# Side-chain choices for a minibinder against the head to tail adaptor

A single phenylalanine stands out among the leucines, tyrosines and polar residues of a largely helical site on the head to tail adaptor. This protein is the target for a helical minibinder of 72 residues.

Target sequence: MANNKSISDELMKKARGFLRITIENDEVINTEITTLIKACRQDLIRNGITSTKAESEEDSLIETAILLYLKAEFGLDNKNYEKYRNSYETLRTELSLTSDYVNEVVKNVE

Starting binder sequence: SKIEDARRVRDVAAKIVASGNKETALNLLEFIIEALKFKISTTDPEKDAEFAQALKEVLHDVSQMYLEVQRQ

In silico complex, binder last:
């Protein structure tokens, strides 16, 4: 478990909404969601994406990757697993080929 | 910059359309569109006018990509 960044209430709320979960204070459900988000971030890092980008809550493509990963891995749905997993892996591949996601940004000139 | 990050979303979306199958592209674009809408809804257009405008332009472009793929 390399990343220890807290997951914001906003991201948790969006994740629950995407998963169609209306209960906000179920510790078991929330723990499963946070565990999967952290797993997604580690999978992105393992595939070459920088930790700065993988841990971002502001990057729309990273958010998309997290939500696809959650749709694939939260609960069981054999009819939809391959759809969401294939989409996640396609996005992960494109991000790993995009220099801003694999090169650490160290300059503040922008 | 935030603006370059927004425009990069459009560039990645275009690559997804070019290299993915129809079902995968449509599913990805749906998620990207929702992420863009959320980012727009949380961006103050009076404080971040250029960023808000860039997001709207990207949303428009990605939405057009979706419609074009859908018609294939």
């Amino acid at each position: 478990m390399a990343n220890n960044k807290s997951i914001s209430d906003e991201l948790m709320k969006k994740a629950r909404g995407f998963l169609r979960i209306t209960i906000e204070n179920d510790e078991v459900i929330n723990t499963e969601i946070t565990t999967l988000i952290k797993a997604c971030r580690q999978d992105l890092i393992r595939n070459g994406i920088t930790s700065t980008k993988a841990e971002s809550e502001e990057d729309s493509l990273i958010e998309t990757a997290i939500l696809l990963y959650l749709k694939a891995e939260f609960g069981l749905d054999n009819k939809n697993y391959e759809k969401y997993r294939n989409s996640y892996e396609t996005l992960r591949t494109e991000l790993s080929l995009t220099s801003d996601y694999v090169n650490e940004v160290v300059k503040n000139v922008e | 910059s935030k603006i370059e990050d927004a425009r990069r979303v459009r560039d990645v979306a275009a690559k997804i359309v070019a290299s993915g199958n129809k079902e995968t592209a449509l599913n990805l674009l749906e998620f990207i569109i929702e992420a863009l809408k959320f980012k727009i809804s949380t961006t103050d257009p009076e404080k971040d006018a250029e960023f808000a405008q860039a997001l709207k332009e990207v949303l428009h472009d990605v939405s057009q990509m979706y419609l074009e793929v859908q018609r294939q």

All structures and binding effects described here come from computation rather than measurement. Each variant carries edits to the incumbent, the best binder so far, and is compared with it.

## 1. Isoleucine 16 to methionine

It would seem that changing isoleucine 16 to methionine leaves predicted affinity much lower. On the binder's first helix, Ile16 only grazes target Leu91 and Glu94, whereas methionine rests against Thr90 and Glu94. The pose shifts, and binder Asp5 loses its salt bridge to target Lys53, suggesting that the longer side chain fits at the expense of contacts elsewhere.

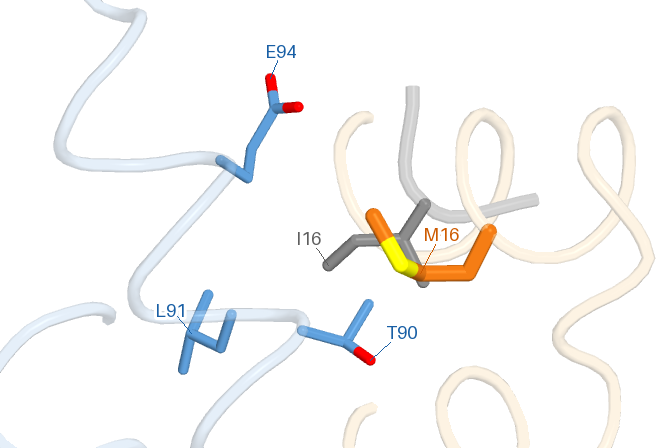
Isoleucine 16 (gray) to methionine (orange), with target Thr90, Leu91 and Glu94 in blue. Throughout, dashed lines are the polar contacts of just the one model drawn; the text follows the consensus of the predictions, so the two can differ.

## 2. Leucine 28 to arginine

In this model, changing leucine 28 to arginine appears to leave the binder far worse at binding the target. Leu28, on the second helix, lies against target Ser87, Thr90 and Leu91. The variant cannot be placed reliably, so its contacts are unknown, but burying a charge on this uncharged patch is plausibly costly.

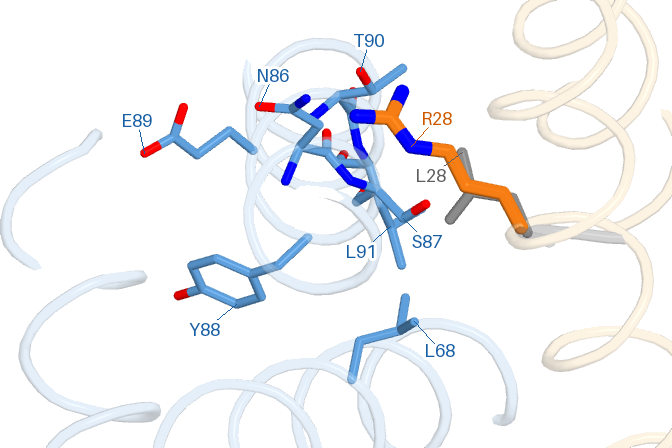
Leucine 28 to arginine, superimposed on the earlier pose, with target Ser87, Thr90 and Leu91.

## 3. Valine 12 to glutamine and phenylalanine 38 to tyrosine

Changing valine 12 to glutamine and phenylalanine 38 to tyrosine appears to impair predicted binding severely. Binder Gln12 keeps valine's contact with target Leu61 and adds a hydrogen bond to Thr98, while either ring at position 38 meets target Lys14. The binder's Asp5 loses its salt bridge. A polar amide may suit the leucine surface poorly, although this pair does not separate the edits.

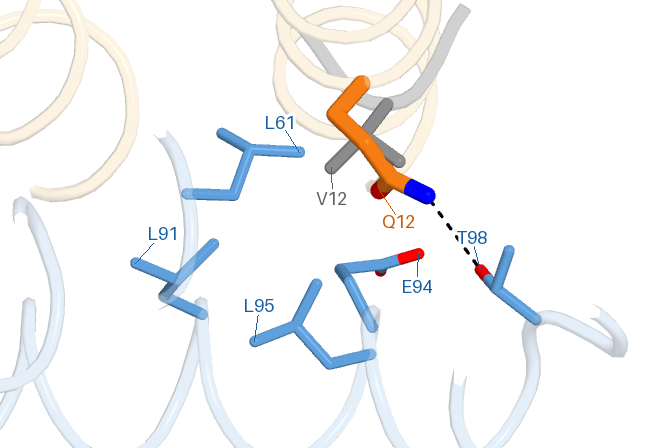
Valine 12 to glutamine, with target Leu61, Glu94 and Thr98.

## 4. Leucine 28 to phenylalanine

It would seem that changing leucine 28 to phenylalanine leaves computed affinity higher. The ring retains target Ser87 and Leu91 but gives up Thr90. As the pose shifts, binder Asp5 trades its salt bridge for hydrogen bonds to target Ser60, and binder Arg8 loses some packing. The broader hydrophobic side chain may seat the binder more favorably, and this variant becomes the incumbent.

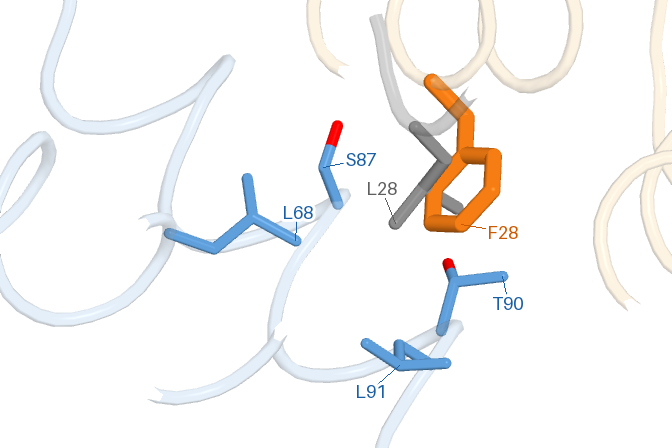
Leucine 28 to phenylalanine, with target Leu68, Ser87, Thr90 and Leu91.

## 5. Phenylalanine 31 to methionine

In this model, changing phenylalanine 31 to methionine appears to make a much poorer binder. From the second helix, Phe31 reaches a largely hydrophobic cluster of target Phe18, Thr64, Leu67, Leu68 and Tyr84. Methionine touches only Tyr84 and Ser87, and binder Asp5 loses its hydrogen bonds to target Ser60. New contacts elsewhere apparently do not repay these losses.

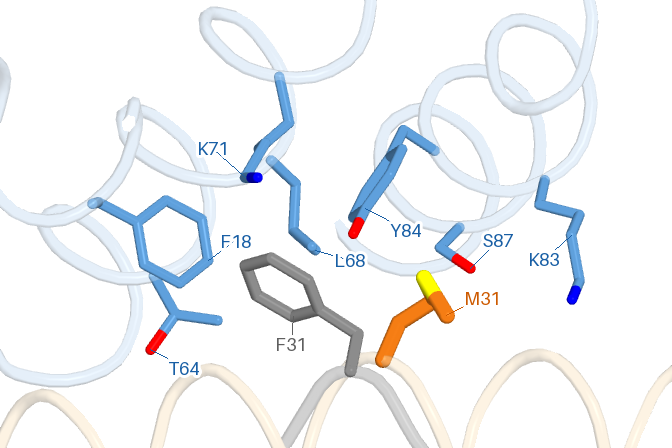
Phenylalanine 31 to methionine, with target Phe18, Leu68, Tyr84 and Ser87.

## 6. Phenylalanine 28 to leucine and glutamate 34 to glutamine

Changing phenylalanine 28 to leucine and glutamate 34 to glutamine appears to impair modelled binding. Leucine recovers target Thr90, but the pose shifts and binder Asp5 no longer bonds to target Ser60. Further along the second helix, neutral Gln34 lacks glutamate's salt bridge to target Lys71 and scarcely reaches Phe18. The result agrees with the earlier preference for phenylalanine, though either edit may contribute.

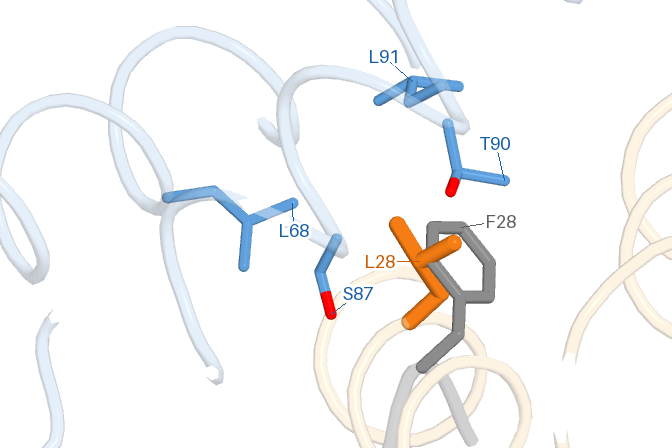
Phenylalanine 28 to leucine, with target Ser87, Thr90 and Leu91.

## 7. Isoleucine 32 to methionine

It would seem that changing isoleucine 32 to methionine raises predicted affinity. Ile32, on the second helix, hardly reaches target Thr64, whereas methionine settles against it, probably because its unbranched chain extends further. Binder Ile16 also gains packing with target Leu91 and Glu94, although binder Glu30 loses a salt bridge to target Lys83. Met32 joins Phe28 in the incumbent.

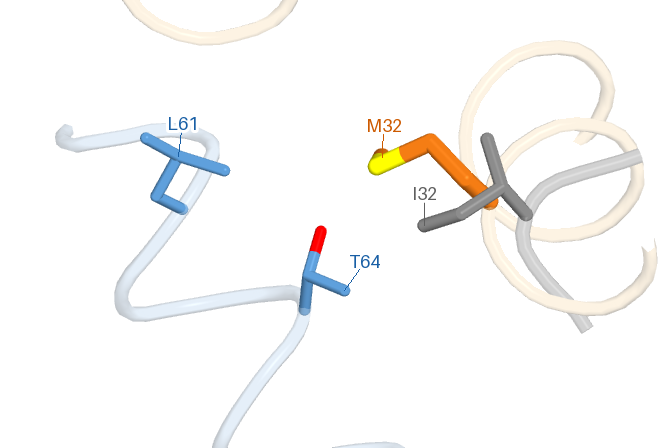
Isoleucine 32 to methionine, with target Leu61 and Thr64.

## 8. Glutamate 34 to tryptophan and phenylalanine 51 to alanine

In this model, changing glutamate 34 to tryptophan and phenylalanine 51 to alanine appears to leave binding far weaker. Tryptophan adds target Lys14 and Leu67 to glutamate's contact with Phe18, but binder Phe31 and Phe38 each lose some packing. On the third helix, alanine loses Phe51's glancing contact with target Ser60. The indole may crowd its neighbors, or removing Phe51 may loosen the binder's fold; the two cannot be distinguished here.

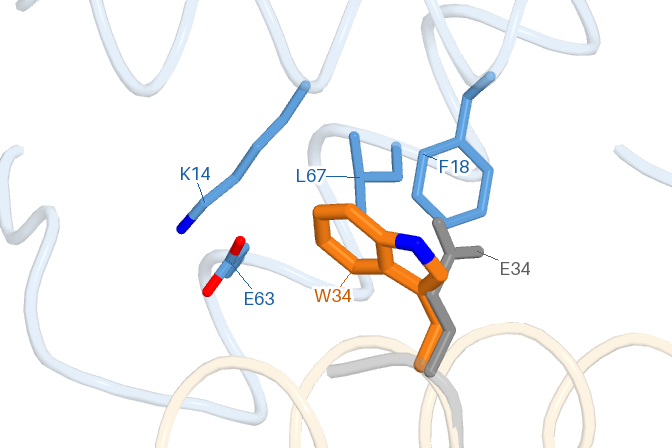
Glutamate 34 to tryptophan, with the earlier binder superimposed on the new pose beside target Lys14, Phe18 and Leu67.

## 9. Phenylalanine 31 to valine

Changing phenylalanine 31 to valine appears to weaken predicted binding greatly. Valine keeps target Phe18, Leu67, Leu68 and Tyr84 but loses Thr64, and binder Asp5 again surrenders its hydrogen bonds to target Ser60. Hydrophobic character alone seems insufficient here, although the modest local change does not fully explain so large a decline.

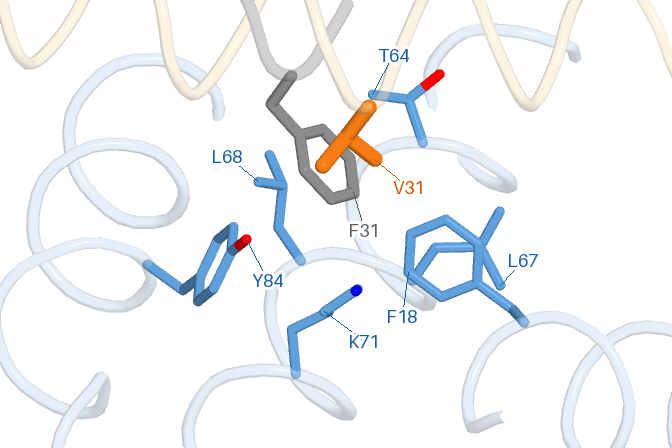
Phenylalanine 31 to valine, with target Phe18, Thr64, Leu67, Leu68 and Tyr84.

## 10. Aspartate 5 to proline and lysine 39 to methionine

It would seem that changing aspartate 5 to proline and lysine 39 to methionine leaves expected affinity higher. Near the start of the first helix, proline forgoes the hydrogen bonds to target Ser60 but touches Asp59 without placing a negative charge beside it. On the second helix, Met39 gives up lysine's salt bridge to target Glu63, removes a positive charge near target Lys14, and lies across Ser60, Glu63 and Thr64. Relief of repulsion and added packing could both help, and neither edit can be credited alone. Both pass into the incumbent.

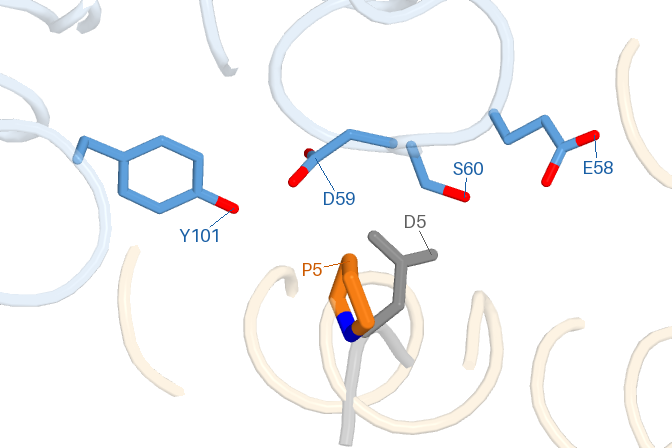
Aspartate 5 to proline, with target Glu58, Asp59 and Ser60.

## 11. Methionine 32 to asparagine and phenylalanine 38 to proline

In this model, changing methionine 32 to asparagine and phenylalanine 38 to proline appears to leave the binder much less able to bind. The shorter Asn32 only brushes target Thr64, and Pro38 makes no lasting contact where the ring covered target Lys14, Gly17 and Phe18. Proline may also distort the second helix, but the share of each edit is unresolved.

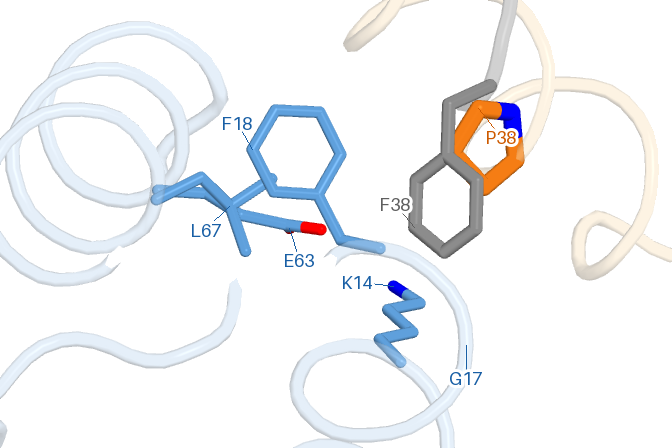
Phenylalanine 38 to proline, with target Lys14, Gly17 and Phe18.

## 12. Phenylalanine 31 to asparagine

Changing phenylalanine 31 to asparagine appears to have little effect on predicted binding. Asparagine leaves most of the hydrophobic cluster but keeps target Tyr84 and forms hydrogen bonds to Ser87 and the Lys83 backbone. Binder Asn27 gains bonds to the same partners. The amide at position 31 may compensate in a way that methionine and valine cannot, although those edits belong to earlier incumbents. Phe31 stays.

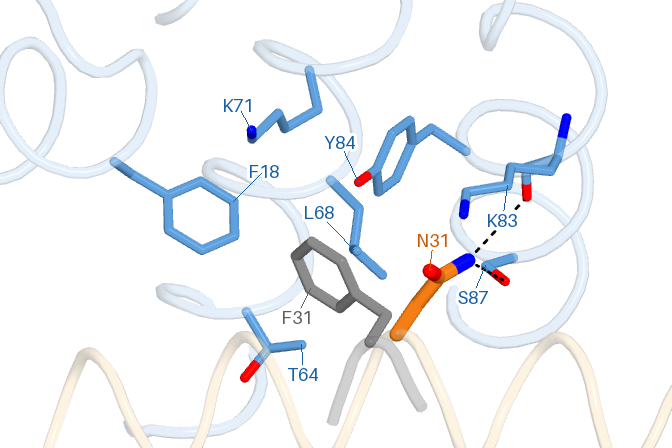
Phenylalanine 31 to asparagine, with target Phe18, Lys83, Tyr84 and Ser87.

## 13. Lysine 15 to asparagine

It would seem that changing lysine 15 to asparagine leaves computed affinity about where it was. Lys15, on the first helix, makes marginal contact with target Glu94, whereas asparagine forms a hydrogen bond to it. Competition from water, or the lost salt bridge between binder Glu34 and target Lys71, may cancel the gain. The incumbent is unchanged.

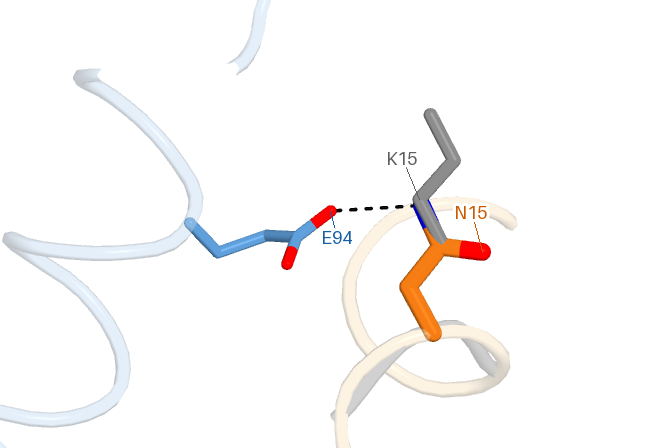
Lysine 15 to asparagine, with target Glu94.

## 14. Methionine 32 to glutamate

In this model, changing methionine 32 to glutamate appears to leave binding neither better nor worse. Glutamate preserves the packing against target Thr64 and adds a hydrogen bond to it, while binder Glu34 loses its salt bridge. Reach may therefore matter more than hydrophobicity at this position. Met32 is retained.

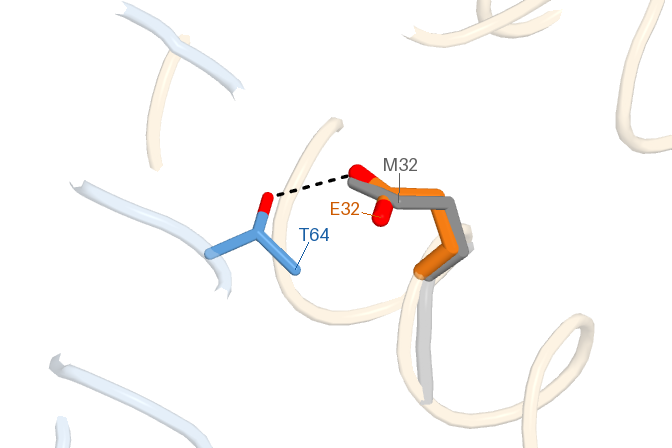
Methionine 32 to glutamate, with target Thr64.

## 15. Lysine 15 to threonine

Changing lysine 15 to threonine appears to make no appreciable difference to modelled binding. Threonine meets target Glu94 more fully than lysine does, and other contacts are unaltered. This small contact seems to contribute little, and the edit is not carried forward.

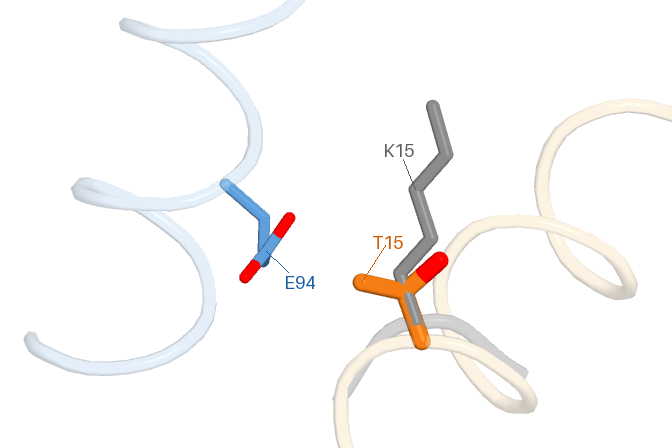
Lysine 15 to threonine, with target Glu94.

## 16. Phenylalanine 38 to tyrosine

It would seem that changing phenylalanine 38 to tyrosine leaves predicted affinity essentially unchanged. The ring still covers target Lys14, Gly17 and Phe18, and new hydrogen bonds to the backbone of Lys14 and Phe18 bring no evident benefit. Phe38 stays. This tolerance points to Gln12 as the likelier liability in variant 3, though the surrounding sequence differs.

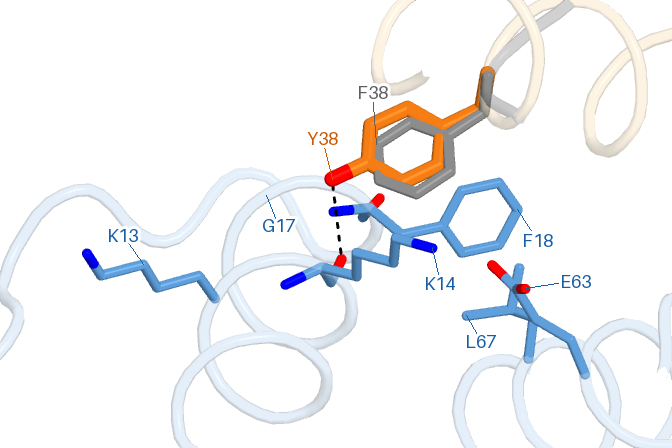
Phenylalanine 38 to tyrosine, with target Lys14, Gly17 and Phe18.

## The resulting design and the target's preferences

The best design overall is variant 10, which is predicted to bind far better than the starting binder and has a confidently modelled interface. It carries aspartate 5 to proline, leucine 28 to phenylalanine, isoleucine 32 to methionine and lysine 39 to methionine.

Final binder sequence: SKIEPARRVRDVAAKIVASGNKETALNFLEFMIEALKFMISTTDPEKDAEFAQALKEVLHDVSQMYLEVQRQ

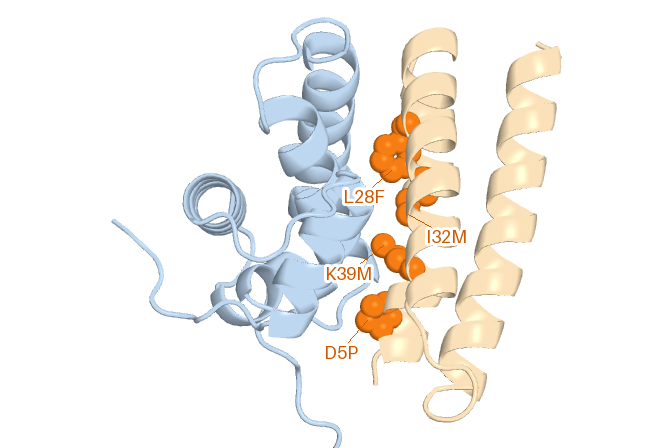
The final complex, with the target in pale blue, the binder in pale orange and the side chains that differ from the start as orange spheres.

The predictions favor an interface centered on the binder's second helix, with phenylalanine at 28 against target Leu91, a long side chain at 32 reaching target Thr64, and an aromatic ring at 38 over target Lys14, Gly17 and Phe18. At position 31 they favor phenylalanine in the target's hydrophobic cluster, with hydrogen-bonding asparagine a comparable alternative. On the first helix, Val9 and Val12 cover target Leu61 and binder Arg8 pairs with target Asp100, while position 15 accepts several polar residues. Proline at 5 and methionine at 39 are favored as a pair over residues that bring like charges together.

The predictions argue against arginine at 28, methionine at 16, and methionine or valine at 31. With less certainty, because the edits come in pairs, they also discourage glutamine at 12, asparagine at 32, glutamine or tryptophan at 34, proline at 38 and alanine at 51.